# Designing an antibody Fv against a RelE/ParE family toxin

The target is a type II toxin-antitoxin system RelE/ParE family toxin from Bacteroidota.

Target sequence: MVYAITFRDKVIKSLMKINEPFYSAIKKQIYDLADNPRPQGYRKLKGRKGYRIRVGDYRVIYEIFDHVLLIEVVDLGHRKDIYD

Starting Fv, numbered sequentially along each chain: VH: QVQLQQSDAELVKPGASVKISCKASGYKITSIEMHWAKQKPEQGLEWIGYIYAFDGLTKYNEKFKGKATLTADKSSSTAYMQLNSLTSEDSAVYFCKRGYYLHWGQGTTLTVSS VL: DIQMTQSPASLSVSVGETVTITCRASENIKNNLAWYQQKQGKSPQLLVYAANKLADGVPSRFSGSGSGTQYSLKINSLQSEDFGSYYCQHVSRSSNTFGGGTRLEIK

Modelled complex:
């Protein structure tokens, strides 16, 4: 099944600040969720809604809406800057 | 409420170009891809391609490469499709569509007539 | 490109009848198939996605089925508002081919 990918505005703002080669790598991993929402290395978040994938030192937080074939990317951050 | 408002019908001569617009309201056009489709009378639908407005990433049906060019202007919340070198085969209704499964625009009728 | 062969091209039926429309894909599309209804002069509207999942607000008399290369849309107990055109579509990141359509007319 192919999922539509939607981005929260703050994710777009964060992504546009990231330099190559990480910018393209993160985009690729996000778009690949359209074909596989639960890829190798994904993690269901504990105590909150959503999932996490890692691309290098970056974390991508997303939610899966299977009933409408939609993924919402809700957060993006560098592991050093976002530990909680 | 999400709406996709397309530009008015066009009557053009063969060989010309046309630019069809799709103005999005009720959501941020940068958040999801915009698709375009062609429907000829009595024939059915053809997928043209899509664009992500935030970085300009496009994907085209190979049949429409060179014919159609997809662009977007996030400041005006408007997606565009330009059709070049028009012939009578390009006469159709053209739709924009939000994502794979979501909202459709109302359609723009293009008539290419000598 | 994946080809979608839809049949029949047209069908005349009465209110209350059961209708089945079929789509054949040129290769296995793994249930990546949507069905649309289009009224004359209107945009297509989604009925079914992922081959067998009903879109929000669509009456339960509509159902999708199939797998692999063979897919069907079934309309039980046809209502007067169900007349119009129906399209299947293979939905993917690289191929979004529509079937040729089925015109459903009142007998």
């Amino acid at each position: 099944m192919v999922y539509a990918i939607t981005f929260r505005d703050k994710v777009i703002k964060s992504l546009m600040k990231i330099n190559e080669p990480f910018y393209s790598a993160i985009k690729k991993q996000i778009y690949d969720l359209a074909d596989n929402p639960r890829p190798q290395g994904y993690r269901k978040l504990k105590g909150r809604k959503g999932y996490r994938i890692r691309v290098g030192d970056y974390r991508v937080i997303y939610e899966i809406f299977d009933h409408v074939l939609l993924i919402e990317v809700v957060d993006l951050g560098h592991r050093k800057d976002i530990y909680d | 409420q999400v709406q996709l408002q397309q530009s008015d019908a066009e009557l053009v001569k063969p060989g010309a170009s046309v630019k069809i617009s799709c103005k999005a309201s009720g959501y941020k056009i940068t958040s999801i891809e915009m698709h375009w489709a062609k429907q000829k009378p009595e024939q059915g639908l053809e997928w043209i391609g899509y664009i992500y407005a935030f970085d300009g990433l496009t994907k085209y049906n190979e049949k429409f490469k060179g014919k159609a060019t997809l662009t977007a202007d996030k400041s005006s919340s408007t997606a565009y499709m330009q059709l070049n070198s028009l012939t009578s085969e390009d006469s159709a209704v053209y739709f924009c569509k939000r994502g794979y499964y979501l909202h459709w625009g109302q359609g723009t009728t293009l008539t290419v007539s000598s | 490109d994946i080809q979608m062969t839809q049949s029949p091209a047209s069908l005349s039926v009465s209110v209350g009848e059961t209708v089945t429309i079929t789509c054949r894909a040129s290769e296995n599309i793994k249930n990546n198939l949507a069905w649309y209804q289009q009224k004359q002069g209107k945009s297509p509207q989604l009925l079914v996605y992922a081959a067998n999942k009903l879109a929000d607000g669509v009456p339960s008399r509509f159902s999708g089925s199939g797998s692999g290369t063979q897919y069907s849309l079934k309309i039980n107990s046809l209502q007067s508002e169900d007349f119009g055109s129906y399209y299947c579509q293979h939905v993917s990141r690289s191929s979004n081919t529509f079937g040729g359509g089925t015109r459903l007319e009142i007998k």

All structures and effects described here come from computational prediction, not from measurement.

## Heavy CDR-H3 and the target's N-terminus

The first step, heavy Y101->K, ranks far lower than the starting design. The tyrosine hydrogen-bonds to the backbone of target V2 and lies against target V2 and L69, whereas the lysine variant cannot be placed reliably on the target. A flexible, charged chain is probably a poor substitute for a ring between these hydrophobic residues.

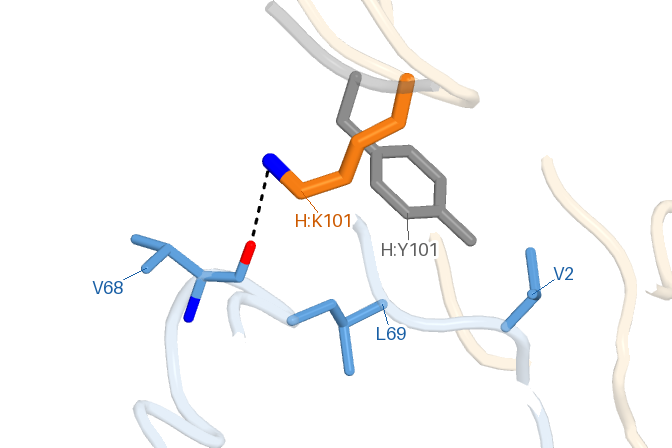
Heavy Y101->K near target V2, V68 and L69, with the old side chain in gray, the new one in orange and the target's residues in blue. Throughout, dashed lines are the polar contacts of just the one model drawn; some don't hold up in repeat predictions, and the text doesn't count them.

## Heavy CDR-H1 and CDR-H2 around target Y31

With heavy L57->V, computed binding goes down. Leucine rests against target Y31, and the shorter, branched valine may be unable to reach it. The predicted arrangement of the complex is too uncertain to confirm this explanation.

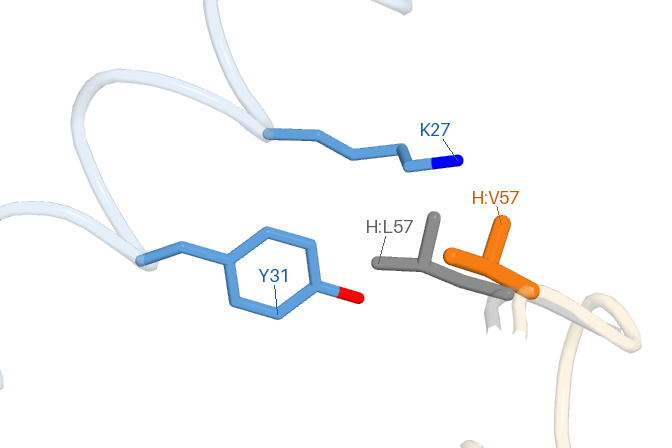
Heavy L57->V beside target K27 and Y31.

Heavy E33->A + Y52->W is predicted to bind far better, and the pair is carried forward into the parent sequence, the best design so far. Heavy Y52 meets only target Y31, while the larger tryptophan spans target I5, F7 and Y31. Heavy E33 only grazes target I5, and alanine makes no lasting contact. Nearby, heavy F54 exchanges target F7 for M16. Both wider hydrophobic coverage and the removal of a charge beside I5 could help, but this step cannot separate them.

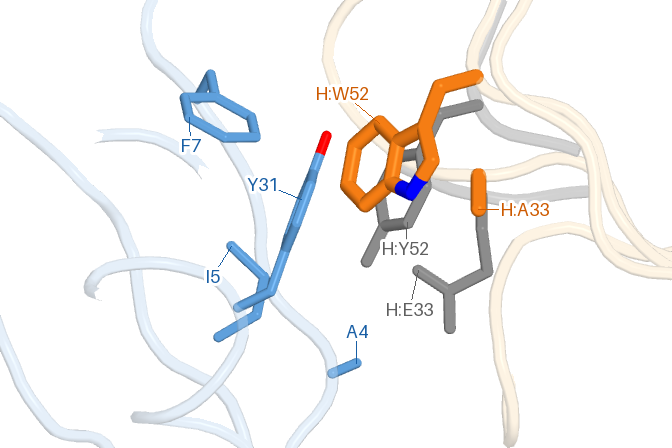
Heavy E33->A + Y52->W with target A4, I5, F7 and Y31.

## The flanks: light CDR-L3 and heavy CDR-H1

The calculation disfavors light R93->K. Like arginine, lysine forms salt bridges with target D32 and D35 and sits against target A34 and D35, so the local contacts do not explain the decline. Arginine's broad guanidinium group may engage the carboxylates better. Elsewhere, heavy K28 loses its salt bridge to target D9.

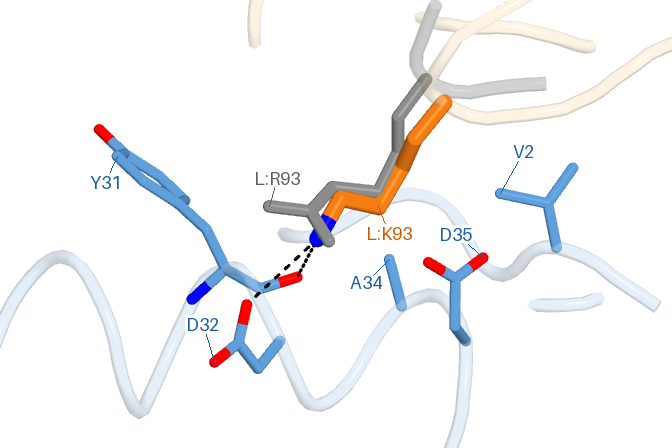
Light R93->K with target V2, Y31, D32, A34 and D35.

Heavy T30->I ranks lower than the parent sequence. Threonine merely brushes target D9 and I12, whereas isoleucine settles against I12 and heavy K28 gains contact with D9. The added contacts leave the result unexplained, although a small polar residue may suit this spot beside an aspartate better than a hydrophobic one.

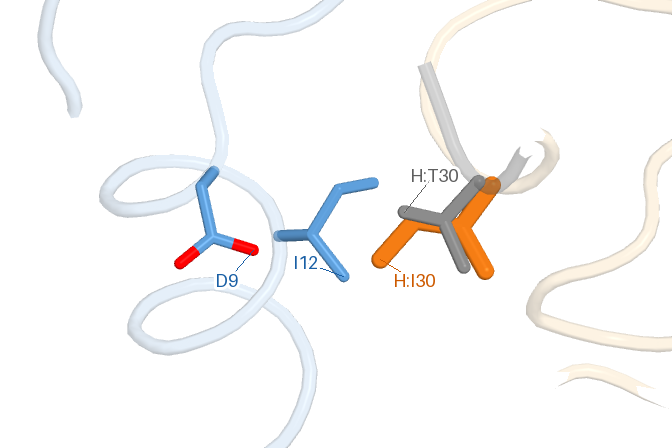
Heavy T30->I next to target D9 and I12.

Light R93->G is predicted to be harmful. The salt bridges to target D32 and D35 and the contact with target A34 vanish, leaving a hydrogen bond from the glycine backbone to D35. Heavy Y100 also loses contact with target A4. Together with the lysine result, this suggests that the acidic patch prefers arginine specifically.

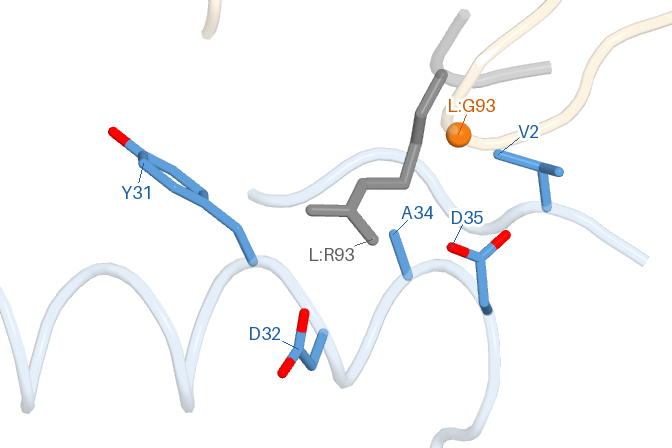
Light R93->G with target V2, Y31, D32, A34 and D35.

Computed binding is about the same after light V91->I + S92->G, and the parent sequence is kept. Isoleucine lies against target V2 as valine does, and position 92 only skims V2 as either serine or glycine. The pair preserves the hydrophobic contact without reaching anything new.

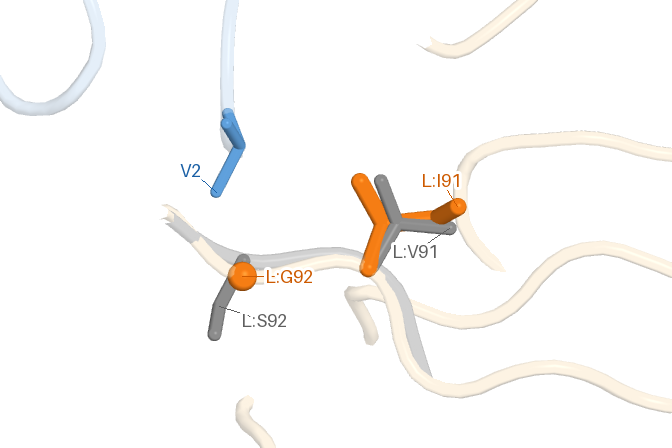
Light V91->I + S92->G beside target V2.

Heavy T30->Y is predicted to bind worse. In place of threonine's marginal contacts, tyrosine hydrogen-bonds to target D9 and presses against D9 and I12, while the salt bridge from heavy K28 to D9 is lost. Since isoleucine also ranks lower, extra bulk seems unwelcome here even when it adds contacts.

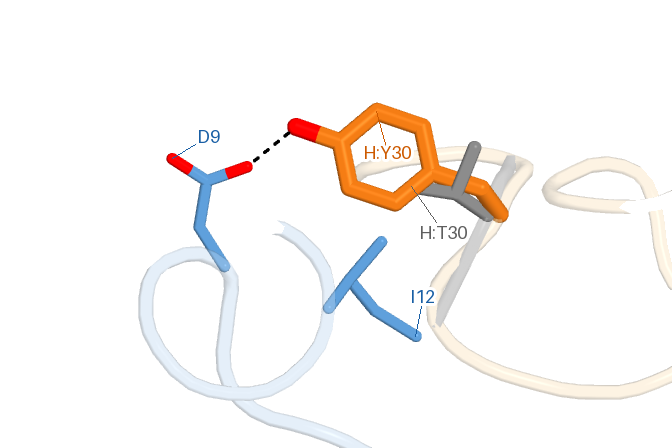
Heavy T30->Y next to target D9 and I12.

## Around target V2 and L69

Heavy Y101->E is strongly disfavored by the calculation. Glutamate holds no stable contact with the target, giving up both the hydrogen bond to the V2 backbone and the packing with V2 and L69. A new contact between heavy Y100 and target Y3 does not compensate. Both charges fare badly at position 101, which points to a need for tyrosine's ring, and perhaps its hydroxyl.

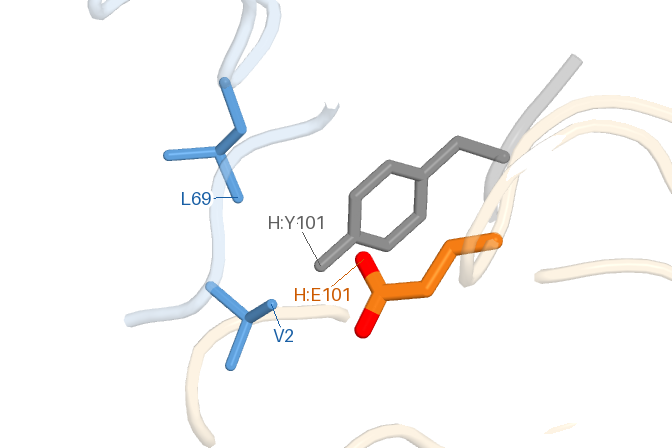
Heavy Y101->E near target V2 and L69.

The framework mutation light Y49->R ranks higher and joins the parent sequence. Arginine retains the hydrogen bond to the backbone of target H67 and the contact with target L69, but lies along target V68 instead of H67. Its long, flexible chain may follow this surface better than a rigid ring. The gain comes despite the loss of the salt bridge between heavy K28 and target D9, so that loss alone is a weak explanation for the earlier declines.

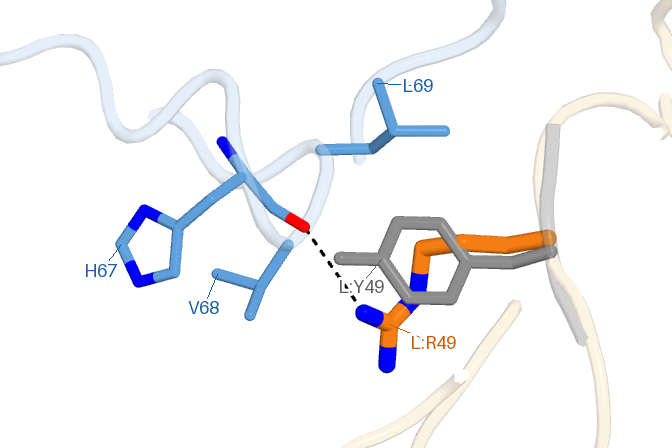
Light Y49->R with target H67, V68 and L69.

Light K53->R, in CDR-L2, is predicted to be harmless but brings no clear gain, and is not retained. Lysine has only glancing contact with target D66 and L69, while arginine hydrogen-bonds to the D66 backbone. Such a bond at the rim may be worth little more than the bonds to water that it replaces.

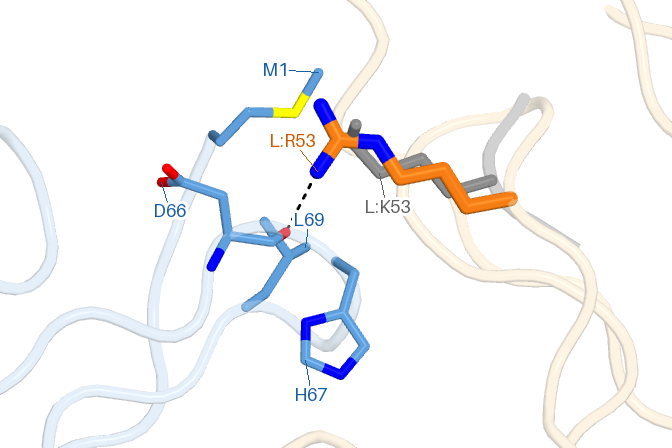
Light K53->R with target M1, D66, H67 and L69.

## Heavy CDR-H2 and the target's helices

Computed binding goes down sharply with heavy F54->L. Phenylalanine nestles among target I12, L15, M16 and K27, but leucine loses these partners and reaches only target F7. Heavy D55 gains contact with target K27 and a hydrogen bond to target Y31, without making up the difference. Hydrophobicity alone appears insufficient, and the site probably needs the size and flat shape of a ring.

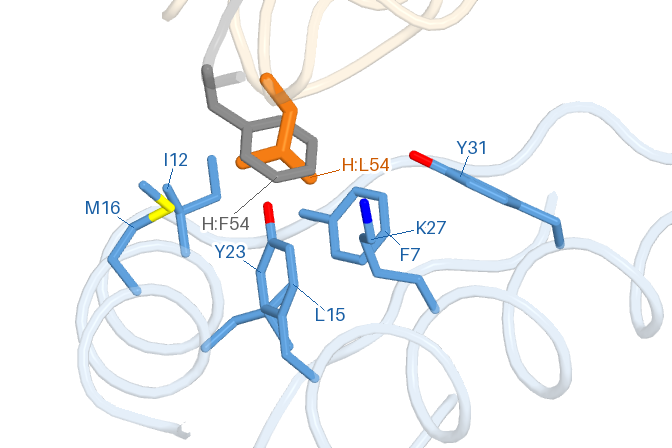
Heavy F54->L among target F7, I12, L15, M16, Y23, K27 and Y31.

Heavy L57->D is predicted to be helpful and is adopted into the parent sequence. Leucine's contact with target Y31 gives way to a salt bridge with target K27. In addition, heavy W52 now hydrogen-bonds to target Y31 and heavy D55 meets target Y23. Aspartate is short, like the disfavored valine, but its charge plausibly gives it a partner that valine cannot use.

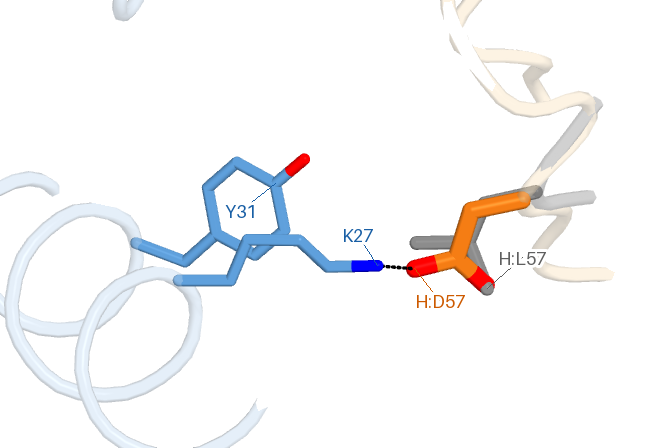
Heavy L57->D beside target K27 and Y31.

## Both chains at the target's N-terminus

Heavy Y100->F + light V91->D ranks far lower. Both original residues lie against target V2; afterward, heavy F100 keeps only target A4, and light D91 scarcely reaches V2. Heavy Y101 also loses its hydrogen bond to the V2 backbone and its contact with target L69, and light K53 parts from target M1. A carboxylate beside the hydrophobic V2 is a plausible cause, but the missing tyrosine hydroxyl may also matter, and neither mutation is tested alone.

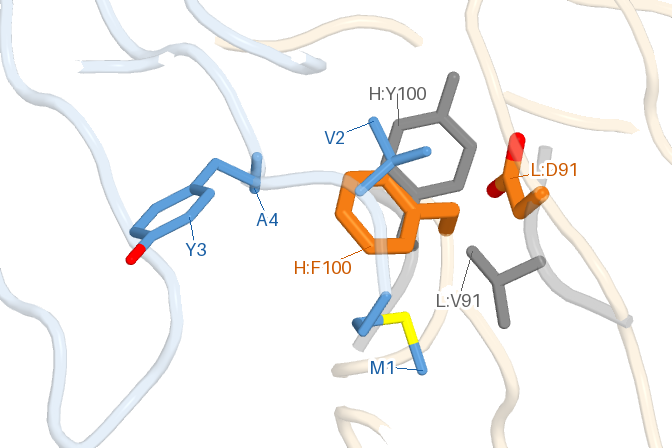
Heavy Y100->F + light V91->D with target M1, V2, Y3 and A4.

## Heavy CDR-H1 and CDR-H2 at the strand and helix

Heavy S31->L leaves computed binding essentially unchanged, so serine stays. The main-chain hydrogen bond with target F7 persists, and leucine adds a bond from its backbone to target T6, along with contacts to target F7 and D9. These additions bring no clear benefit, suggesting that the position works mainly through its backbone.

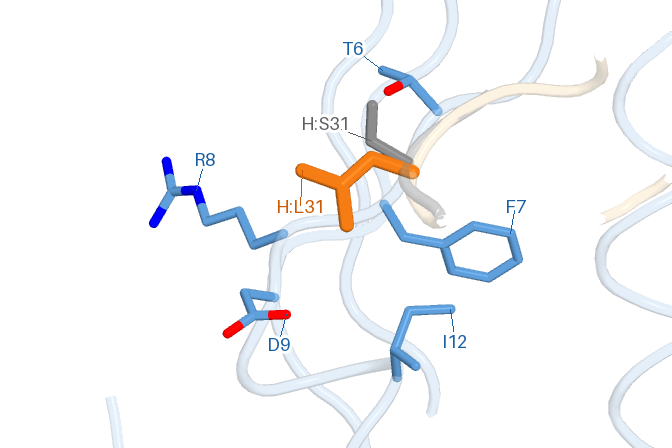
Heavy S31->L along target T6, F7, R8, D9 and I12.

With heavy D57->F, the design is predicted to bind worse. The salt bridge to target K27 disappears, and the ring finds no consistent partner, not even the nearby target Y31. Across the residues tried at this position, pairing with the lysine's charge appears more useful than hydrophobic bulk.

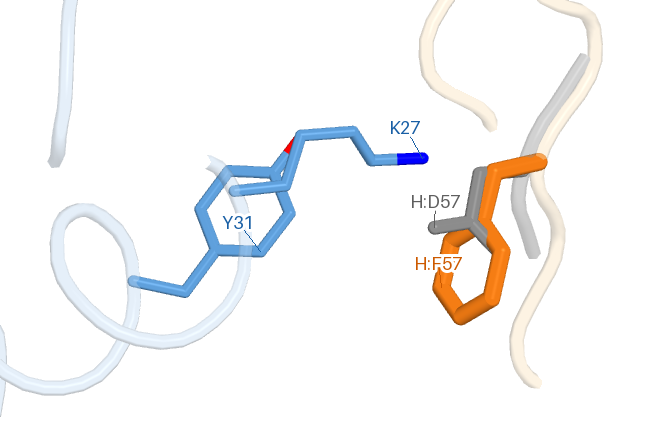
Heavy D57->F beside target K27 and Y31.

## Light CDR-L1 and target M1

Light N32->T ranks about level with the parent sequence and is not carried forward. Threonine stays against target M1 but lacks asparagine's hydrogen bonds to the backbone of target M1 and V2. Light R93 meanwhile gains contact with target Y31. Either this offsets the loss, or those hydrogen bonds contribute little.

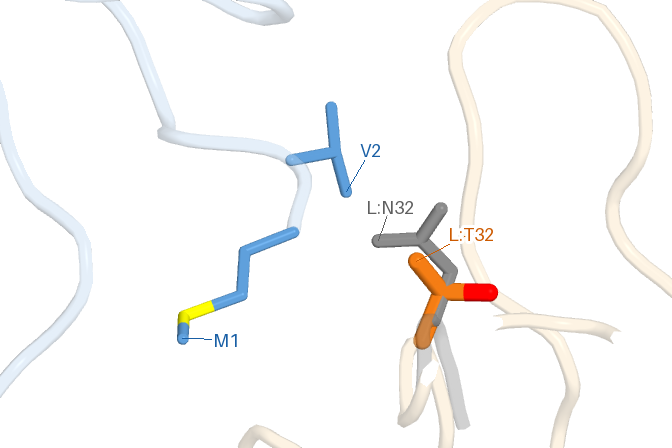
Light N32->T next to target M1 and V2.

## The interface as a whole

The best design combines heavy E33->A + Y52->W + L57->D with light Y49->R. It is predicted to bind far better than the starting Fv, and its interface is modelled with confidence.

Final Fv: VH: QVQLQQSDAELVKPGASVKISCKASGYKITSIAMHWAKQKPEQGLEWIGYIWAFDGDTKYNEKFKGKATLTADKSSSTAYMQLNSLTSEDSAVYFCKRGYYLHWGQGTTLTVSS VL: DIQMTQSPASLSVSVGETVTITCRASENIKNNLAWYQQKQGKSPQLLVRAANKLADGVPSRFSGSGSGTQYSLKINSLQSEDFGSYYCQHVSRSSNTFGGGTRLEIK

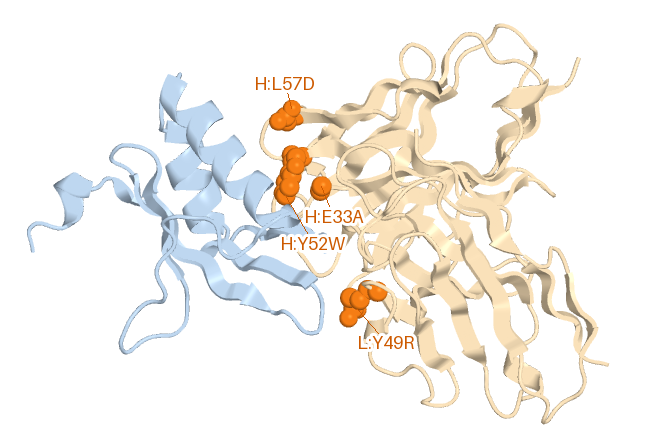
The final complex, with the target in pale blue, the binder in pale orange and the side chains that differ from the start as orange spheres.

The predictions favor aromatic side chains on the target's hydrophobic surfaces. Heavy F54 occupies the site formed by target F7, I12, L15, M16 and K27. Heavy W52, favored together with alanine at heavy 33, covers target I5, F7 and Y31. Heavy Y101 lies against target L69 and hydrogen-bonds to the backbone of target V2, whose side chain is covered by heavy Y100 and light V91.

Around these sites, the predictions favor matched charges: aspartate at heavy 57 joins heavy D55 at target K27, and arginine at light 93 pairs with target D32 and D35. Arginine is also preferred at light 49, along target H67, V68 and L69. Heavy 31 and light 32 and 53 tolerate the substitutions tried.

The calculation argues against a charge at heavy 101, leucine at heavy 54, bulkier residues at heavy 30, valine or phenylalanine at heavy 57, and lysine or glycine at light 93. It also disfavors aspartate at light 91 combined with phenylalanine at heavy 100. Extra contacts at the rim do not reliably improve computed binding, so the predictions favor preserving the aromatic anchors and complementing the charges beside them.